The target is bacterial holo-[acyl-carrier-protein] synthase.

Target sequence: MLDIEIKGTGIDIIEVSRVNRLIDKYGDDFISKVFTENEWRYCSSKSNPSIHLSLRIAAKEAVAKALGWQKHSIPWKDIEYNVDDEVPKVILNGRLKALAVERGIHKIIVSGTHSKEYAVCNAIAVSK

Starting nanobody, numbered sequentially along the chain: QVQLQESGGGLVQPGGSLRLSCAASGSIIGILVMGWYRQVPGKERELVATIMSSGRTTFADSARGRFTISRGNAKNTVYLQMNNLKPEDTAVYYCWSWRVRNNGEKTWGQGTQVTVSS

Predicted complex (target, then binder):
């Protein structure tokens, strides 16, 4: 058994319709502020991009909570949610990476799912 | 409903150029992005390039540096300029568009064949 300590957890649920209203209102200003190029490329490849974009937002919220991010605005692009061979992975950069290092967090385990109307993701921050 | 019509495909020699066009018609208000995918028979389709309503563009690594994407004056036509074409660029090229309204599914054209051979 590995010597693993849970440093934090987070969960978030988001309405796809709320994300749609933001995209409809702000367009690319919203897309380019929130999503990395890799995330946009993946989501735009899906038949309904909004569902997958919504899952990324839920993931970023869940990860920020698990890290103990306490500021009002999340540096959205500091958290990248990728799926390789059906396995979700989180990549941290910038201020969120620095916070993870400060707290001794080695890995963030995520699981997400969606329906037509909602996206949900949990995150577990672990030491090793 | 959005209709997409591709044109400009054809046969070209290696090193040559082609310009693909995609015209959007119908209810086109709210289109956020248009772009191109391509598909070689027996393989998955792959992204080639996108252009956002803002003018921001993205490219697959295979297209970067050789292809450009632009929007016409009326903003309902998108062009893919393909330069220095190689045999590996042979594929059916599909135009697509996306907007979030009415549950935001993508719209696809019927495709145009590009063949690069000596």
């Amino acid at each position: 058994m590995l010597d693993i300590e849970i440093k934090g957890t987070g969960i978030d649920i988001i309405e796809v319709s709320r994300v749609n209203r933001l995209i409809d209102k702000y367009g690319d200003d919203f897309i380019s502020k929130v999503f990395t190029e890799n995330e946009w490329r993946y989501c735009s490849s899906k038949s309904n991009p909004s569902i997958h974009l919504s899952l990324r937002i839920a993931a970023k919220e869940a990860v920020a909570k698990a890290l103990g991010w306490q500021k009002h605005s999340i540096p959205w692009k500091d958290i990248e949610y990728n799926v390789d061979d059906e396995v979700p992975k989180v990549i941290l950069n910038g201020r969120l990476k620095a916070l993870a290092v400060e707290r001794g967090i080695h890995k963030i385990i995520v699981s997400g799912t969606h329906s037509k109307e909602y996206a949900v993701c949990n995150a577990i921050a672990v030491s090793k | 409903q959005v209709q997409l019509q591709e044109s400009g495909g054809g046969l070209v020699q290696p090193g040559g150029s082609l310009r693909l066009s995609c015209a959007a018609s119908g209810s086109i208000i709210g289109i956020l992005v248009m772009g191109w995918y391509r598909q070689v028979p027996g393989k998955e389709r792959e992204l080639v390039a996108t252009i956002m309503s803002s003018g921001r563009t993205t490219f697959a690594d295979s297209a970067r540096g050789r292809f450009t994407i632009s929007r016409g004056n009326a903003k309902n036509t998108v062009y893919l300029q393909m330069n220095n074409l190689k045999p590996e660029d042979t594929a059916v090229y599909y135009c697509w568009s996306w907007r979030v309204r009415n549950n935001g599914e993508k719209t696809w054209g019927q495709g145009t064949q590009v063949t690069v051979s000596s």

None of these binders was made or tested, so all structures and binding effects are predictions.

The first variant combined L32T, S54L, W98F and R101Y. The binder's L32 had rested on target G27, S54 had hydrogen-bonded to target D28, W98 had nestled among target I23, W40, P49 and S50, and R101 had formed a salt bridge with target D24. Following these mutations, the complex was predicted to be far less stable, and the starting design remained the running best. No reliable binding arrangement emerged. Shrinking a central aromatic ring while removing two polar links may have been too much, though the effects could not be separated.

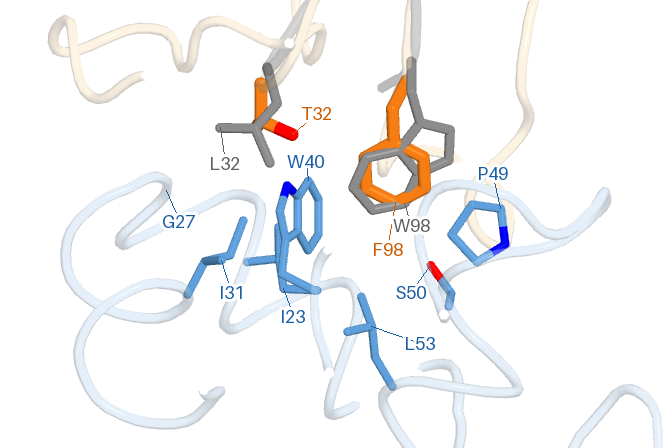
W98F and L32T near target I23, G27, W40 and P49, with old side chains in gray, new ones in orange and target residues in blue. Only one of the repeated predictions is pictured each time, with dashes for its possible hydrogen bonds; the description keeps to bonds found in a majority of the models.

Next came S54H, R56N, T58H and K106E. S54 and R56 had both engaged target D28, the latter through a salt bridge, and T58 had grazed target E37. K106 had hydrogen-bonded to the target backbone at S44, S45 and S47 and lain against P49. The changes probably left the binder holding the target much less tightly, according to the prediction. Its placement was uncertain. One plausible cause was charge: two positive side chains were lost, and a glutamate would be repelled by the backbone oxygens that a lysine can bind.

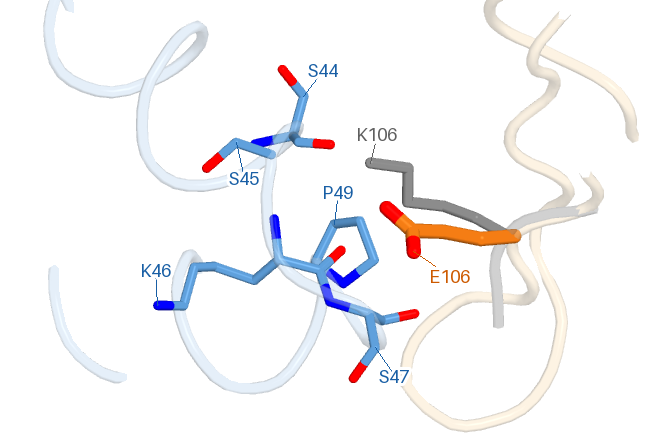
K106E, overlaid on the earlier pose, beside target S44, S45, K46, S47 and P49.

Another variant paired L32Y with S54T, changing the residues that met target G27 and D28. For this variant, the interface was predicted to bind far worse. Yet Y32 reached target I23, G27 and I31 and hydrogen-bonded to the backbone of D28, while T54 kept the serine's hydrogen bond. These contacts did not explain the drop.

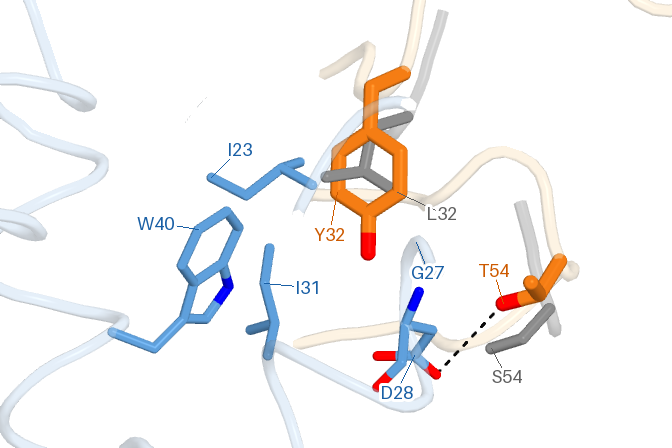
L32Y and S54T near target I23, G27, D28 and I31.

L32T was then tried with N103K. L32 had sat on target G27, and N103 had made a backbone hydrogen bond to target N48. With both mutations, the modelled complex was less stable. K103 preserved that bond, but T32 left G27 and only skimmed target I23 and I31. The shorter, more polar threonine may have covered this patch less well.

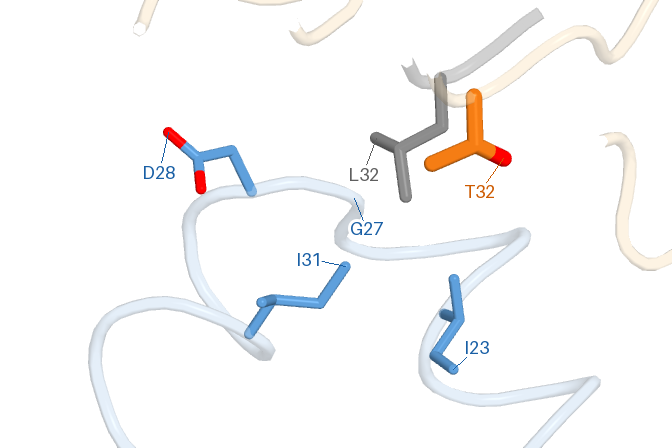
L32T beside target I23, G27, D28 and I31.

G104S and E105K altered two CDR3 residues at the rim, where G104 had brushed target S47, N48 and P49, and E105 only S47. The pair was expected to leave binding about as tight as before, and was not kept. Both new residues stayed peripheral, although the binder's N103 lost its bond to target N48. Even a charge reversal seemed tolerable here, perhaps because so little of the residue met the target.

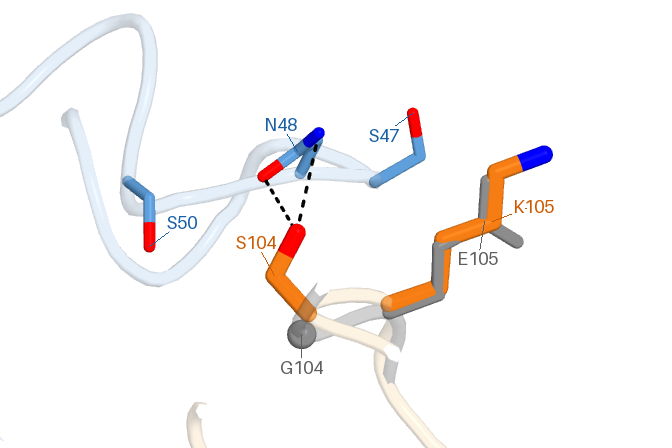
G104S and E105K near target S47, N48 and S50.

The following variant joined R56N, at the salt bridge to target D28, with G104R, at the glycine skirting target S47 to P49. Its interface bound worse in the prediction. N56 offered D28 only a hydrogen bond, while R104 gained a hydrogen bond to target N20 and a salt bridge to D24. Meanwhile, the binder's W98 lost target I23, and V100 lost N20 and D24. The arginine may have won its contacts by displacing useful packing, and the weaker link to D28 could also have hurt.

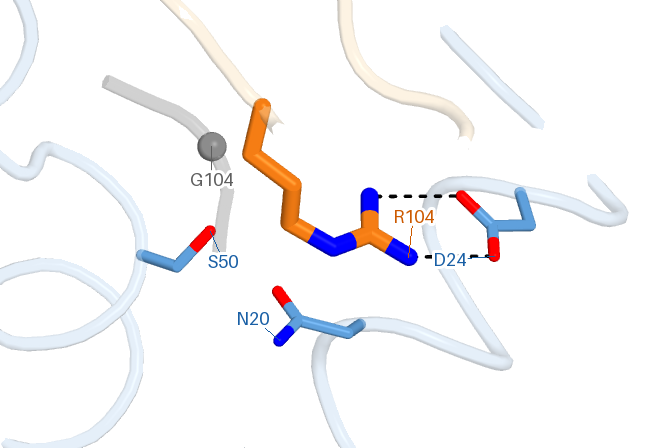
G104R with target N20, D24 and S50.

T50L and M52F came next, both in CDR2. T50 had only just reached target W40, and M52 had lain against target D28 and W40. Following these mutations, the computed complex was more stable, and the variant became the running best. L50 still made little contact, but F52 added target I31 to the methionine's partners. A flat, rigid ring likely suited the nonpolar surface of I31 and W40, although the leucine may have contributed.

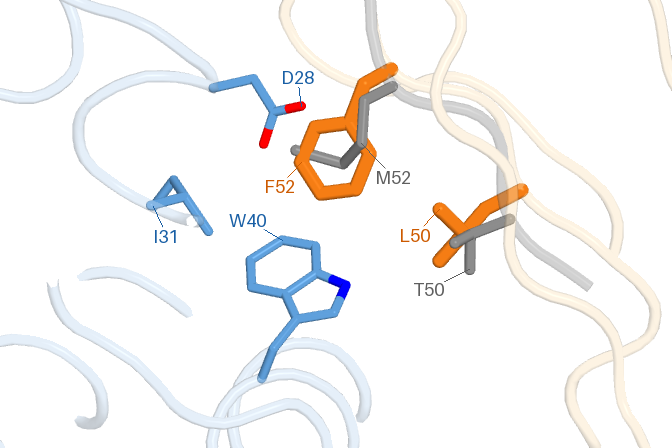
M52F and T50L near target D28, I31 and W40.

On that background came E105Q and K106P. E105 now leaned on target N48, while K106 hydrogen-bonded to the target backbone at S44, K46 and S47 and touched P49. The prediction favored tighter binding, making this the new running best. Q105 made only glancing contacts, and P106 gave up the hydrogen bonds while staying against P49. Elsewhere, the binder's Y37, L47 and R56 gained contact with target S45, R41 and S32, respectively. Proline may have stiffened CDR3 and let the nanobody seat better, but it was never tested alone.

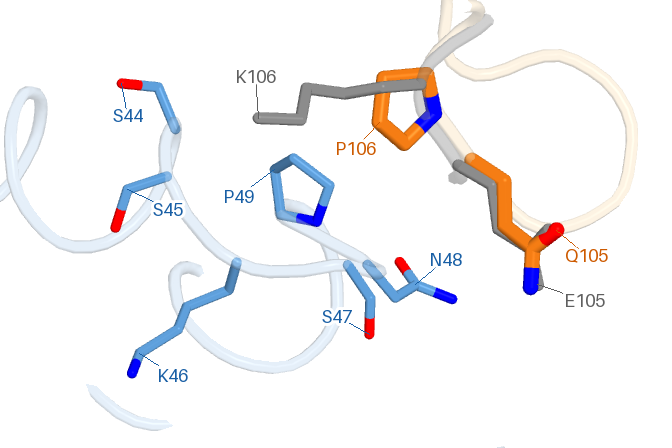
K106P and E105Q along the target stretch from S44 to P49.

L32F, F52N, S54L and N102V were tried together. L32 had covered target G27, F52 had spanned D28, I31 and W40, S54 had bonded to D28, and N102 had no lasting partner. The resulting interface was predicted to bind much worse, and no trustworthy model of the complex was obtained. Making the aromatic position polar and its hydrogen-bonding neighbor nonpolar may have mismatched both with the target.

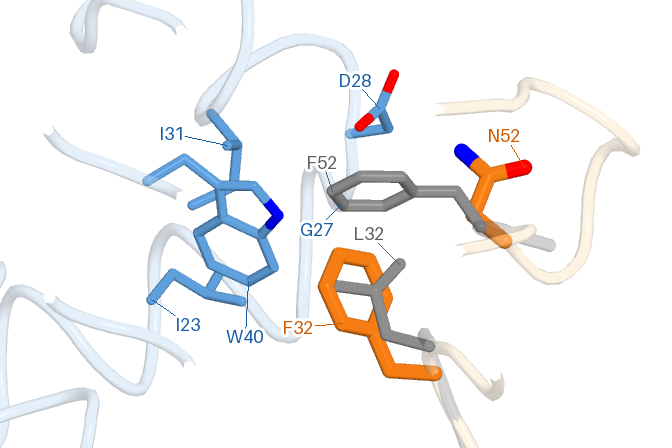
L32F and F52N near target G27, D28, I31 and W40.

The next set was S53T, R99K, N102G and N103S. Of the old residues, only N103 had held the target consistently, through its backbone bond to N48. After these mutations, the complex was computed to be more stable, and all four joined the running best. None of the new residues made a persistent contact, so direct interactions did not account for the gain. A change in loop shape or flexibility was one possibility.

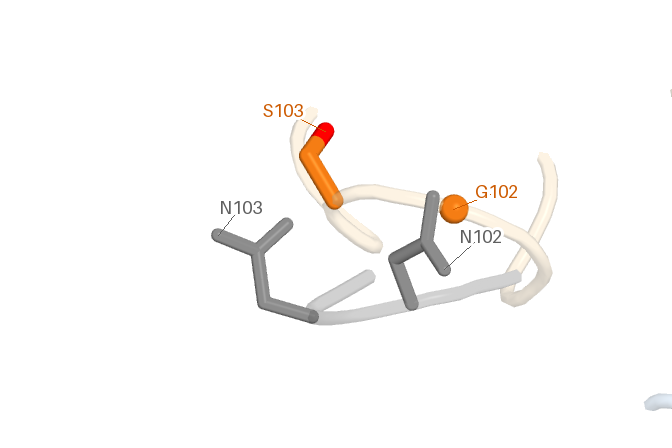
N103S and N102G, with the old binder overlaid on the new pose and no target residue close enough to draw.

V33I, T58V, V100L and P106N followed. V33 had touched target W40, and T58 by now hydrogen-bonded to W40 and lay against it and R41. V100 had fitted against target N20, I23 and D24, and P106 against P49. The binder was expected to hold the target far less tightly, and its position could not be established. Larger side chains may have crowded the two valine sites, while valine at 58 lacked the hydroxyl for a side-chain hydrogen bond.

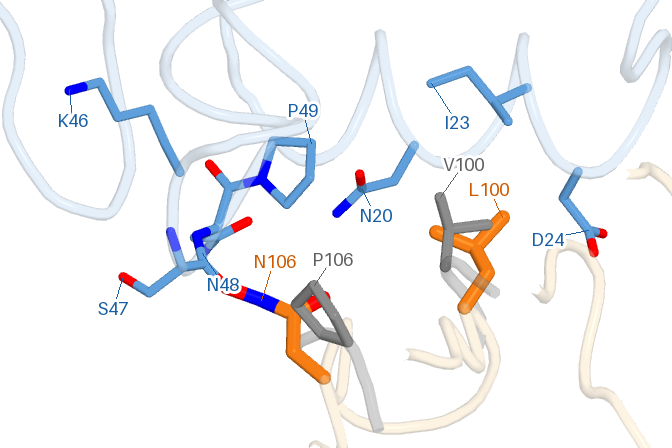
V100L and P106N near target N20, I23, D24 and P49.

Another variant carried I28T, L50T, Q105E and P106V. The binder's I28 had no regular partner, L50 had settled against target W40, Q105 had brushed target S47, and P106 had met P49. Here the modelled interface bound far worse. V106 gained a backbone hydrogen bond to S47, and R56 a salt bridge to target D29, but T50 scarcely reached W40. The binder also lost the contacts of L32 with G27 and V33 with W40, and the bond from S54 to D28. The new links apparently could not offset a looser center.

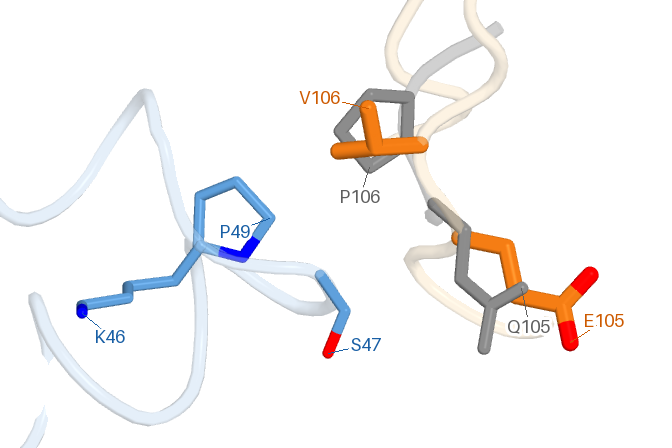
P106V and Q105E beside target K46, S47 and P49.

F52M and P106K restored two starting residues, replacing the ring against target D28, I31 and W40 and the proline against P49. Following the reversions, the predicted complex was less stable. M52 lost I31, and K106 recovered its bonds to the target backbone. However, the binder's Y37 lost hydrogen bonds to target S44 and S45, and T58 lost its bond to W40. This suggested that at least one of F52 and P106 helped seat the wider interface.

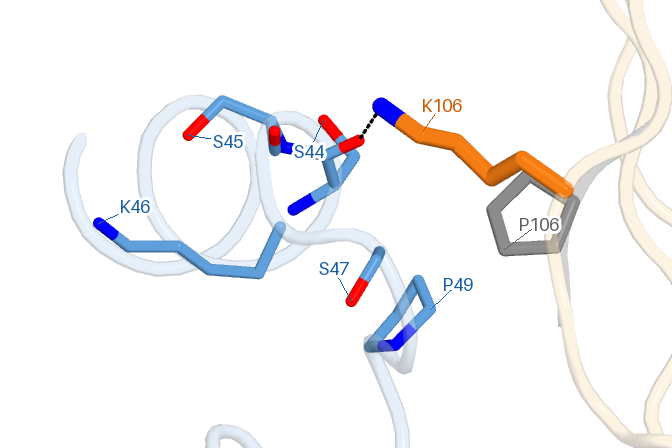
P106K beside target S44, S45, K46, S47 and P49.

F52W, S54H, T58I and F59W enlarged four CDR2 residues. F52 had covered target D28, I31 and W40, S54 had bonded to D28, T58 had bonded to W40 and touched R41, and F59 had grazed E37 and R41. The changes probably loosened binding, the prediction indicated. W52 kept its partners and added a hydrogen bond to D28, but H54 fell out of contact, I58 retained only packing against W40, and W59 remained marginal. The binder's R64 also lost a salt bridge to target E37. The two small hydroxyl residues likely fitted better than their bulkier replacements.

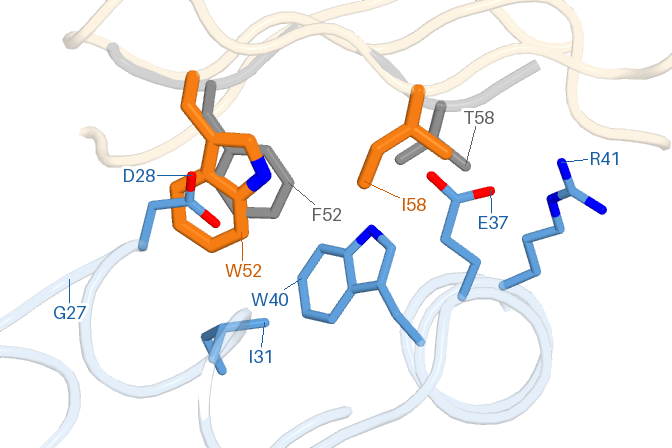
F52W and T58I near target D28, I31, W40 and R41.

L32N and P106F replaced the residues resting on target G27 and P49. For this variant, the interface was predicted to bind far worse, and the running best stood. No dependable pose was found. Asparagine may have been too polar for its patch, or phenylalanine may have crowded the target loop.

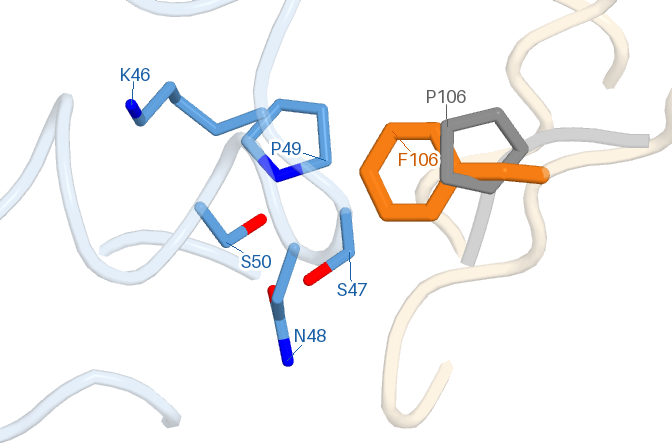
P106F, overlaid on the earlier pose, beside target S47, N48, P49 and S50.

The best design overall carried T50L, M52F, S53T, R99K, N102G, N103S, E105Q and K106P. It was predicted to bind far better than the start, with a confidently modelled interface.

Final sequence: QVQLQESGGGLVQPGGSLRLSCAASGSIIGILVMGWYRQVPGKERELVALIFTSGRTTFADSARGRFTISRGNAKNTVYLQMNNLKPEDTAVYYCWSWKVRGSGQPTWGQGTQVTVSS

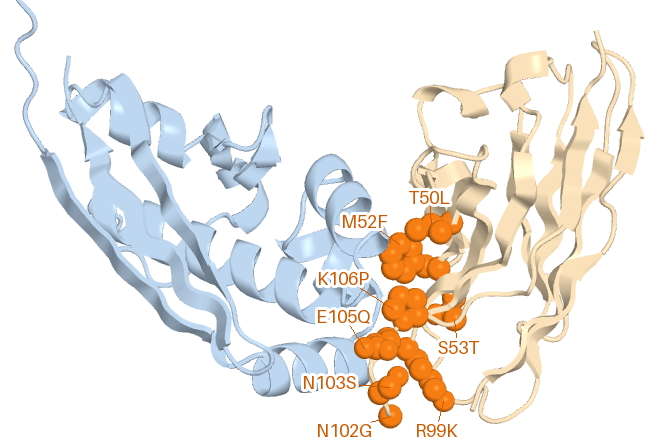
The whole final complex, with the target in pale blue, the binder in pale orange and the changed side chains as orange spheres.

For this target, the predictions favored nonpolar cover around its I23, I31, W40 and P49. The binder supplied it with aromatic F52 and W98, aliphatic L32, V33, L50 and V100, and a compact proline at 106. Around that center, they favored arginines at 56, 64 and 101 facing target D28, E37 and D24, small hydroxyl residues at 54 and 58 bonding to target D28 and W40, and Y37 bonding to target S44 and S45.

Because mutations always came in groups, single-position preferences remained inferences. Still, every variant that replaced L32, S54, R56 or T58 was predicted to fare worse, as was every move away from P106. The predictions argued against adding bulk at the small hydroxyl sites, shrinking the aromatic residues, or gaining a peripheral hydrogen bond or salt bridge at the cost of central packing.